The target was a YHS domain-containing protein from Alphaproteobacteria.

Target sequence: MLNLALVFAVLSGVAMAGDQYVDREGRPVGGYDVVSYHTEEMPLEGLDSITAEYNGATWYFATEANRDLFVASPDVYAPAYDGHCAYALAHDRKVRTDPLAYQVVDGVLYMNFSANIQRSWEEDIPGYTERSEAHWPDHEPEPAARPSRWF

Starting antibody Fv, numbered sequentially along each chain: VH: QVQLVQSGAEVKKPGASVKVSCKASGYPIEMYDMNWMRQAPGQGLEWMGWIDDFLDEITYADKFQGRVTFTLDTSISTAYMELSRLRSDDTAVYYCARMKFMPLRSGVNFNIWGQGTLVTVSS VL: DVVMTQSPLSLPVTLGQPASISCRSSQSQDDIDTGAYFHWYLQKPGQSPQLLIYLGSNRVSGVPDRFSGSGSGTDFTLKISRVEAEDVGVYYCMQDTDKPATFGQGTKLEIK

All structures and outcomes described here were computed, and none was measured.

## Variant 1

Heavy-chain Tyr32Asn + heavy-chain Phe110Arg + light-chain Asp96Tyr greatly increased predicted affinity over the starting design. Phe110 had made no lasting contact, whereas Arg110 in CDR-H3 formed a salt bridge with target Glu142. Tyr96 gave up the aspartate's salt bridge to target Arg146 but kept a backbone hydrogen bond to it and still lay against target Phe151. Position 32 only grazed target Arg93, before and after.

The pose shifted, bringing heavy-chain Phe54 against target Val95 and Phe113, and heavy-chain Trp50 against target Phe151. The new charge pair and hydrophobic contacts plausibly both helped, though no mutation was isolated. This variant became the working design.

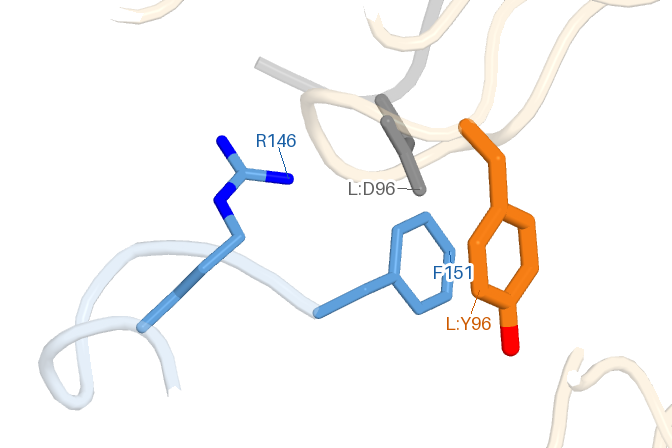
Light-chain Asp96Tyr beside target Arg146 and Phe151, with the old side chain gray, the new one orange and target residues blue. Each close-up shows one of several predicted models, with close polar atoms joined by dashes; the description keeps to bonds found in a majority of the models.

## Variant 2

With heavy-chain Leu55Lys + light-chain Tyr96Ser, predicted affinity decreased sharply. Leu55 had rested against target Phe113, and Tyr96 against target Phe151. The variant could not be placed reliably, so its contacts were unknown, but a charged lysine and a small serine seemed poor partners for these aromatic rings. The working design was kept.

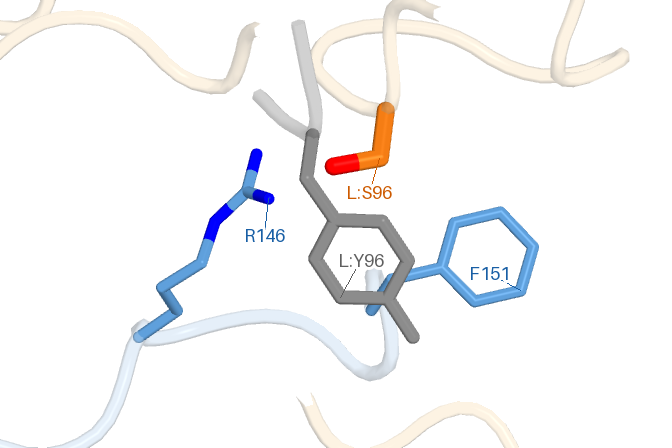
Light-chain Tyr96Ser with target Arg146 and Phe151.

## Variant 3

Heavy-chain Phe54Tyr + heavy-chain Arg110Ser was expected to be a much weaker binder and was set aside. Phe54 had occupied a hydrophobic patch formed by target Tyr87, Ala88, Val95, Phe113 and Ile117, where an added hydroxyl might be hard to accommodate. Serine also could not replace the salt bridge from Arg110 to target Glu142. Without a dependable pose, either explanation remained possible.

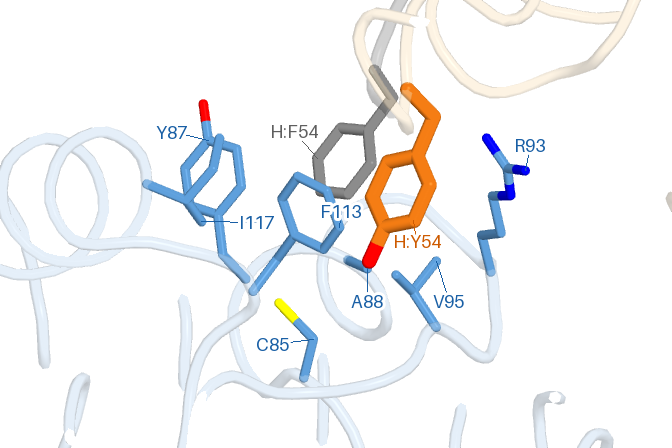
Heavy-chain Phe54Tyr, overlaid on the earlier pose, among target Tyr87, Ala88, Val95, Phe113 and Ile117.

## Variant 4

Heavy-chain Pro28Lys + heavy-chain Met31Val + light-chain Tyr37Leu caused a large decrease in predicted affinity. Met31 had touched target His91 and made a backbone hydrogen bond to target Arg93, while Tyr37 had lain against target Arg146. Pro28 had no regular partner. The new pose was uncertain, but the shorter, branched residues at 31 and 37 may have failed to reach the same surfaces. None of the mutations was kept.

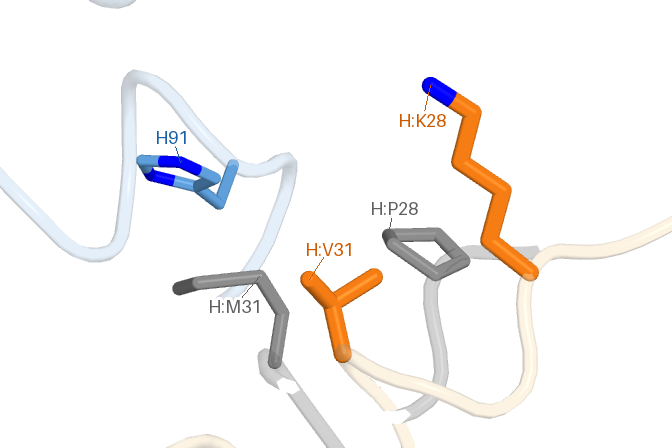
Heavy-chain Met31Val and Pro28Lys with target His91.

## Variant 5

Predicted affinity fell steeply with heavy-chain Asn35Ile + light-chain Thr97Ala, and both were dropped. Asn35 had only brushed target Phe151, and Thr97 had bonded to target Arg146 through its backbone, which alanine could also do in principle. These contacts did not explain the loss, and no trustworthy pose emerged.

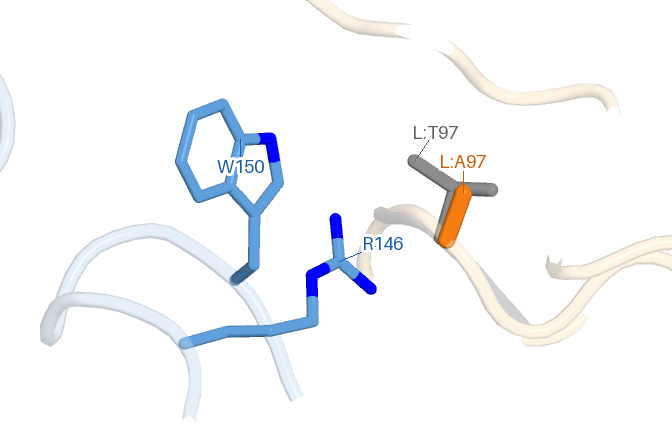
Light-chain Thr97Ala, placed on the earlier pose, near target Arg146 and Trp150.

## Variant 6

The variant carrying heavy-chain Leu55Ala + light-chain Tyr37Phe was expected to be a far weaker binder. Alanine removed most of the side chain that had met target Phe113, while phenylalanine removed the hydroxyl from the ring beside target Arg146. Lost hydrophobic contact at 55 was a plausible cause, but the pose was unresolved and the two effects could not be separated. The working design stood.

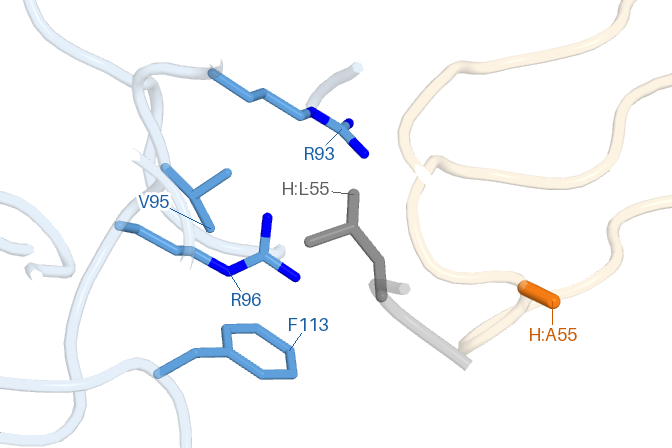
Heavy-chain Leu55Ala, overlaid on the earlier pose, with target Arg93, Val95, Arg96 and Phe113.

## Variant 7

Heavy-chain Met102Trp + light-chain Thr97Phe + light-chain Ala101Ile left predicted affinity about the same. Trp102 kept methionine's contacts with target Glu142 and Pro143, reached target Pro141 and hydrogen-bonded to the backbone of target Asp138. Phe97 retained the backbone bond to target Arg146, and Ile101 stayed against target Phe151.

Nearby, heavy-chain Lys100 gained contact with target Arg93, but heavy-chain Arg105 lost its hold on target Pro137 and Pro141, and heavy-chain Ser106 lost its backbone bond to target Asp138. Gains and losses apparently cancelled, and the mutations were not carried forward.

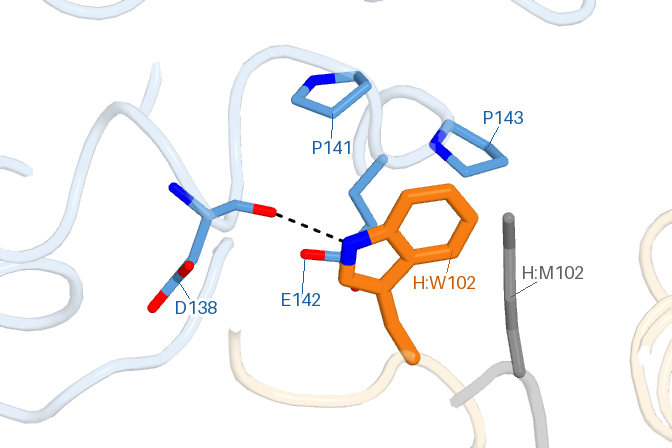
Heavy-chain Met102Trp with target Asp138, Pro141, Glu142 and Pro143.

## Variant 8

Heavy-chain Leu55Arg + heavy-chain Ser106Met + light-chain Tyr96Phe greatly decreased predicted affinity and was discarded. No reliable placement was found. Arginine put a charge where leucine had met target Phe113, close to target Arg93 and Arg96, which might repel it. Methionine also lacked the hydroxyl with which Ser106 had bonded to target Asp138. Phe96 at least preserved a ring like the one that had touched target Phe151.

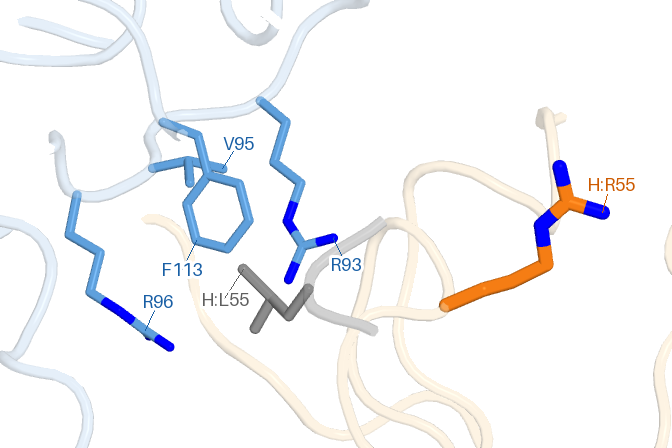
Heavy-chain Leu55Arg, placed on the earlier pose, with target Arg93, Val95, Arg96 and Phe113.

## Variant 9

After heavy-chain Glu57His + light-chain Asp33Gly, the antibody was expected to be a much weaker binder. Glu57 had formed a salt bridge with target Arg96, which a mostly neutral histidine could not replace. Asp33 had no persistent target contact, although glycine might have loosened CDR-L1. The lost charge pair was the simpler inference, but the pose was too uncertain to confirm it. Neither mutation was retained.

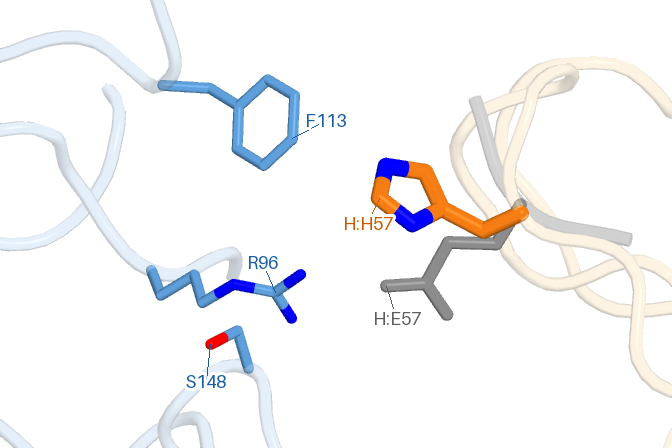
Heavy-chain Glu57His, overlaid on the earlier pose, with target Arg96, Phe113 and Ser148.

## Variant 10

Predicted affinity decreased greatly with heavy-chain Met31His + heavy-chain Arg110Thr + light-chain Ala101Val. Threonine removed the charge paired with target Glu142, histidine replaced a flexible side chain against target His91, and valine added bulk beside target Phe151. The new contacts could not be established. Since the larger isoleucine had been tolerated at 101 in variant 7, the heavy-chain mutations seemed the likelier causes. The working design was unchanged.

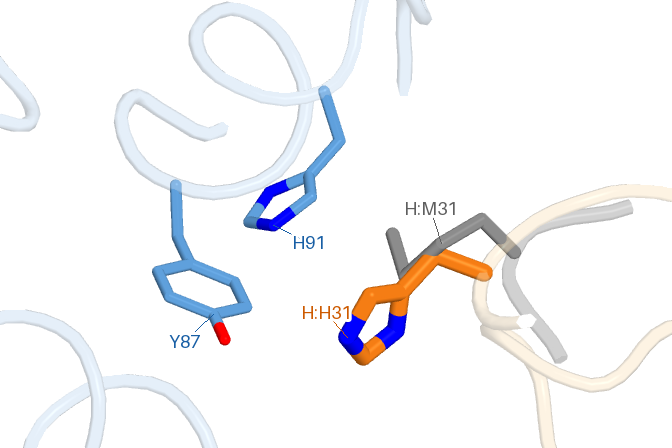
Heavy-chain Met31His beside target Tyr87 and His91.

## Variant 11

Heavy-chain Leu104Lys + light-chain Asp98Val was expected to bind about as well as the working design. Leu104 had lain against target Asp138 and His139; lysine lost the histidine contact but formed salt bridges with target Asp92 and Asp138. Val98 settled against target Trp150, which the aspartate had only skimmed.

Heavy-chain Arg105 also gained a salt bridge to target Asp138, but it and heavy-chain Ser106 lost the same contacts as in variant 7. That rearrangement may have offset the new charge pairs, and the variant was not adopted.

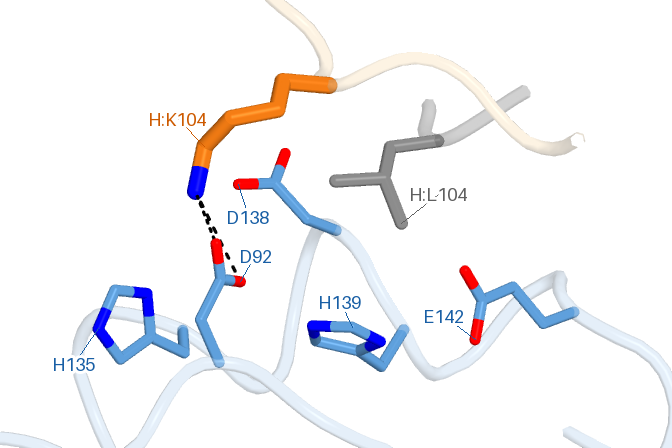
Heavy-chain Leu104Lys with target Asp92, His135, Asp138, His139 and Glu142.

## Variant 12

Heavy-chain Arg105Ala + heavy-chain Val108Lys increased predicted affinity. Val108 had made no sustained contact, whereas Lys108 formed salt bridges with target Asp92 and Asp138. Ala105 gave up arginine's salt bridge to target Glu140 and its hydrogen bond to the backbone of target Pro137. It stayed against target Asp138 and Pro141, however, with additional backbone hydrogen bonding to Asp138.

Unlike variant 11, this one reached the two aspartates while preserving the neighbouring backbone bonds to Asp138, which may explain the difference. Both mutations entered the working design.

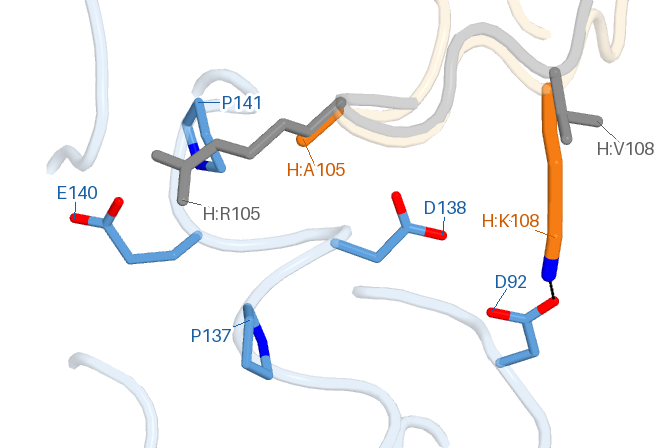
Heavy-chain Arg105Ala and Val108Lys with target Asp92, Pro137, Asp138, Glu140 and Pro141.

## Variant 13

Heavy-chain Leu55Lys + light-chain Lys99Leu was expected to be a far weaker binder than the updated working design and was rejected. Lys99 had touched target Phe151 and hydrogen-bonded to the backbone of target Trp150, a bond that leucine's side chain could not make. Lysine at 55 again replaced a hydrophobic partner of target Phe113. No dependable pose was obtained, as with every replacement of Leu55, though none was tested alone.

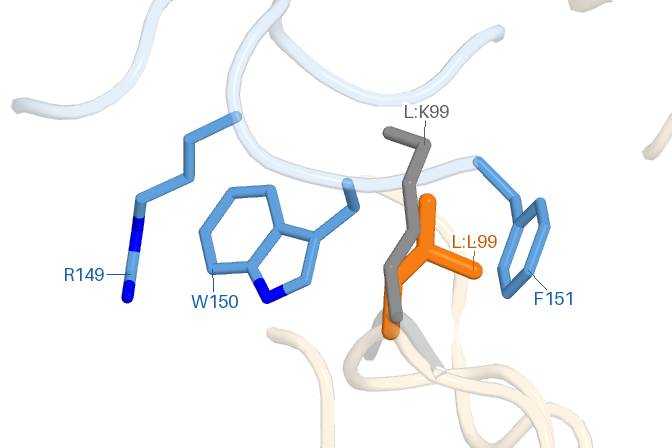
Light-chain Lys99Leu, placed on the earlier pose, with target Arg149, Trp150 and Phe151.

## Variant 14

With heavy-chain Asn32Trp + heavy-chain Leu104Gly, predicted affinity decreased. Trp32 lay against target Asp92 and Arg93, where asparagine had hardly reached the latter. Gly104 made a backbone hydrogen bond to target Glu142 but lost leucine's contacts with target Asp138 and His139, and heavy-chain Ala105 left target Pro141.

Heavy-chain Arg110 gained salt bridges to target Asp92 and Asp138, and heavy-chain Met31 reached target Tyr87. Lost packing and a more flexible CDR-H3 may have outweighed these additions. The mutations were not kept.

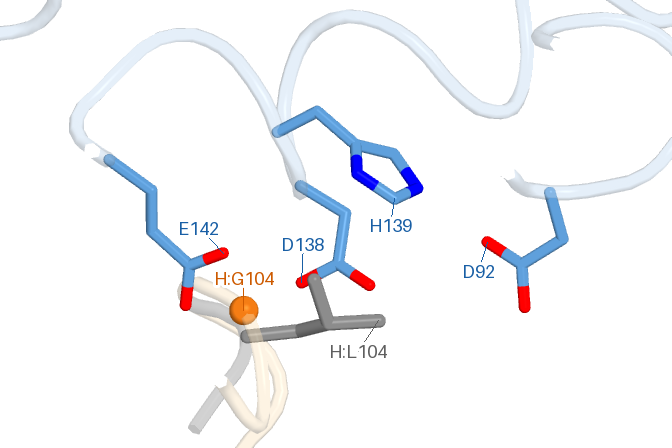
Heavy-chain Leu104Gly with target Asp92, Asp138, His139 and Glu142.

## Variant 15

Heavy-chain Met31Tyr + heavy-chain Phe54Met + heavy-chain Lys108Tyr brought a large decrease in predicted affinity. Tyr31 preserved methionine's contacts. Met54 still touched target Tyr87 and Ala88 but exchanged target Val95, Phe113 and Ile117 for the more polar His91 and Arg93. Tyr108 lost lysine's salt bridges and found no stable partner.

The pose moved, breaking the salt bridge from heavy-chain Glu57 to target Arg96 and the bond between the backbones of heavy-chain Ala105 and target Asp138. Both hydrophobic fit and charge pairing appeared to suffer, and the working design was retained.

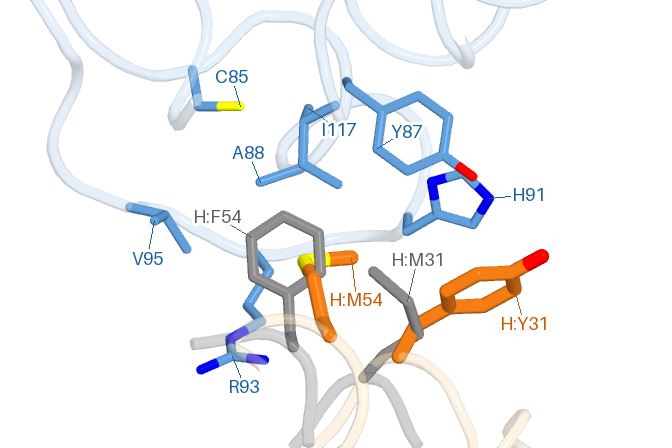
Heavy-chain Phe54Met and Met31Tyr with target Tyr87, Ala88, His91, Arg93, Val95 and Ile117.

## Variant 16

Light-chain Tyr37Asp + light-chain Lys99Tyr was expected to be a stronger binder. Tyr37 had simply rested against target Arg146, whereas Asp37 formed salt bridges with target Arg146 and Arg149. Tyr99 lost lysine's hydrogen bond to the backbone of target Trp150 but lay against both that residue and target Phe151.

Heavy-chain Trp47 and Trp50 switched from target Phe151 to Trp150, and light-chain Tyr96 lost its backbone bond to target Arg146. An acid facing arginines and a ring facing aromatics both seemed well suited to this segment, although their contributions were not separated. The pair joined the working design.

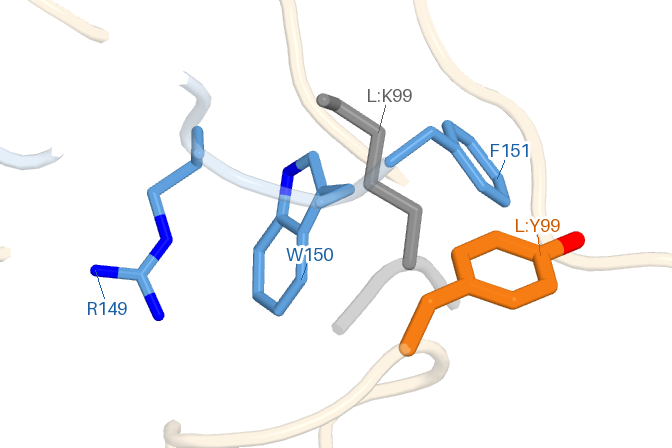
Light-chain Lys99Tyr with target Arg149, Trp150 and Phe151.

## Variant 17

Heavy-chain Glu57Trp + light-chain Tyr96Trp sharply decreased predicted affinity. Trp57 lost the salt bridge to target Arg96 and only brushed target Arg149. Tyr96 had contacted target Arg149 and Trp150, but Trp96 held no lasting contact. The pose shifted, and heavy-chain Trp47, Trp50 and Thr59 all came away from target Trp150. The missing charge and added bulk probably disrupted the fit, and neither mutation was adopted.

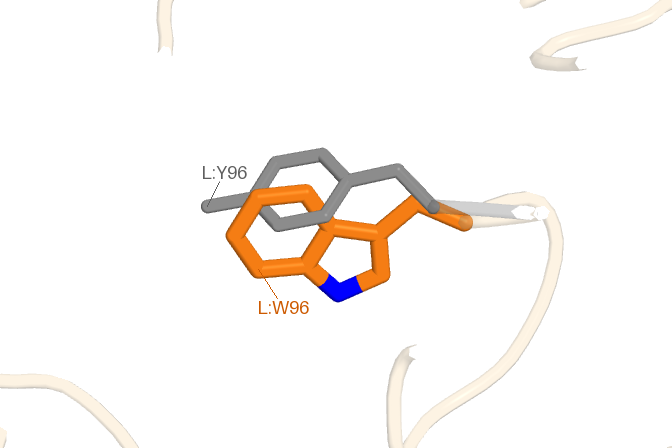
Light-chain Tyr96Trp, with the old binder overlaid on the new pose and no target residue near enough to draw.

## Final design

Variant 16 was the best overall and was expected to be a much stronger binder than the start. It carried heavy-chain Tyr32Asn + Arg105Ala + Val108Lys + Phe110Arg and light-chain Tyr37Asp + Asp96Tyr + Lys99Tyr.

Final sequence: VH: QVQLVQSGAEVKKPGASVKVSCKASGYPIEMNDMNWMRQAPGQGLEWMGWIDDFLDEITYADKFQGRVTFTLDTSISTAYMELSRLRSDDTAVYYCARMKFMPLASGKNRNIWGQGTLVTVSS VL: DVVMTQSPLSLPVTLGQPASISCRSSQSQDDIDTGADFHWYLQKPGQSPQLLIYLGSNRVSGVPDRFSGSGSGTDFTLKISRVEAEDVGVYYCMQYTDYPATFGQGTKLEIK

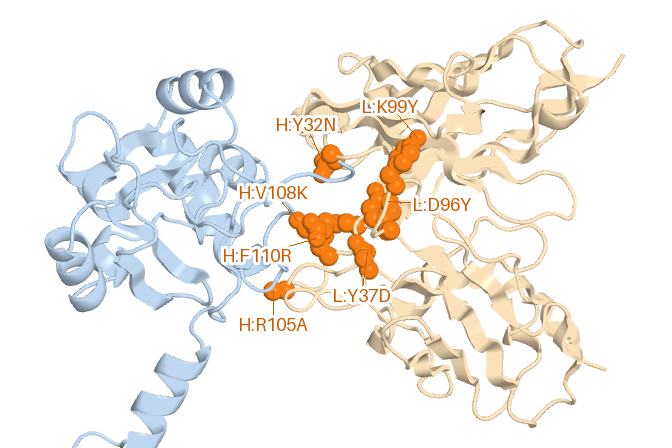
The whole final complex, with the target pale blue, the binder pale orange and side chains that differ from the start as orange spheres.

## What the predictions favored

Because mutations always came in groups, preferences at single positions remained inferences. In CDR-H2, the predictions favored hydrophobic heavy-chain Phe54 and Leu55 on the patch around target Phe113, flanked by acidic heavy-chain Asp52 and Glu57 paired with target Arg93 and Arg96. Nearby, heavy-chain Met31 lay against target His91.

In CDR-H3, they favored positive charges at heavy-chain 108 and 110, facing target Asp92 and Glu142, with heavy-chain Leu104, Ala105 and Ser106 supplying close packing and hydrogen bonds around target Asp138. At the target's C-terminal end, they favored an acid at light-chain 37 for target Arg146 and Arg149. Aromatic residues suited the region of target Trp150 and Phe151, namely light-chain Tyr96 and Tyr99 and heavy-chain Trp47 and Trp50.

The predictions disfavored combinations that charged or shortened heavy-chain Leu55, replaced heavy-chain Phe54, removed the charges at heavy-chain 57, 108 or 110, put glycine at heavy-chain 104, or replaced light-chain Tyr96. New contacts in CDR-H3 brought no predicted gain when the loop also lost part of its hold on target Asp138 and Pro141.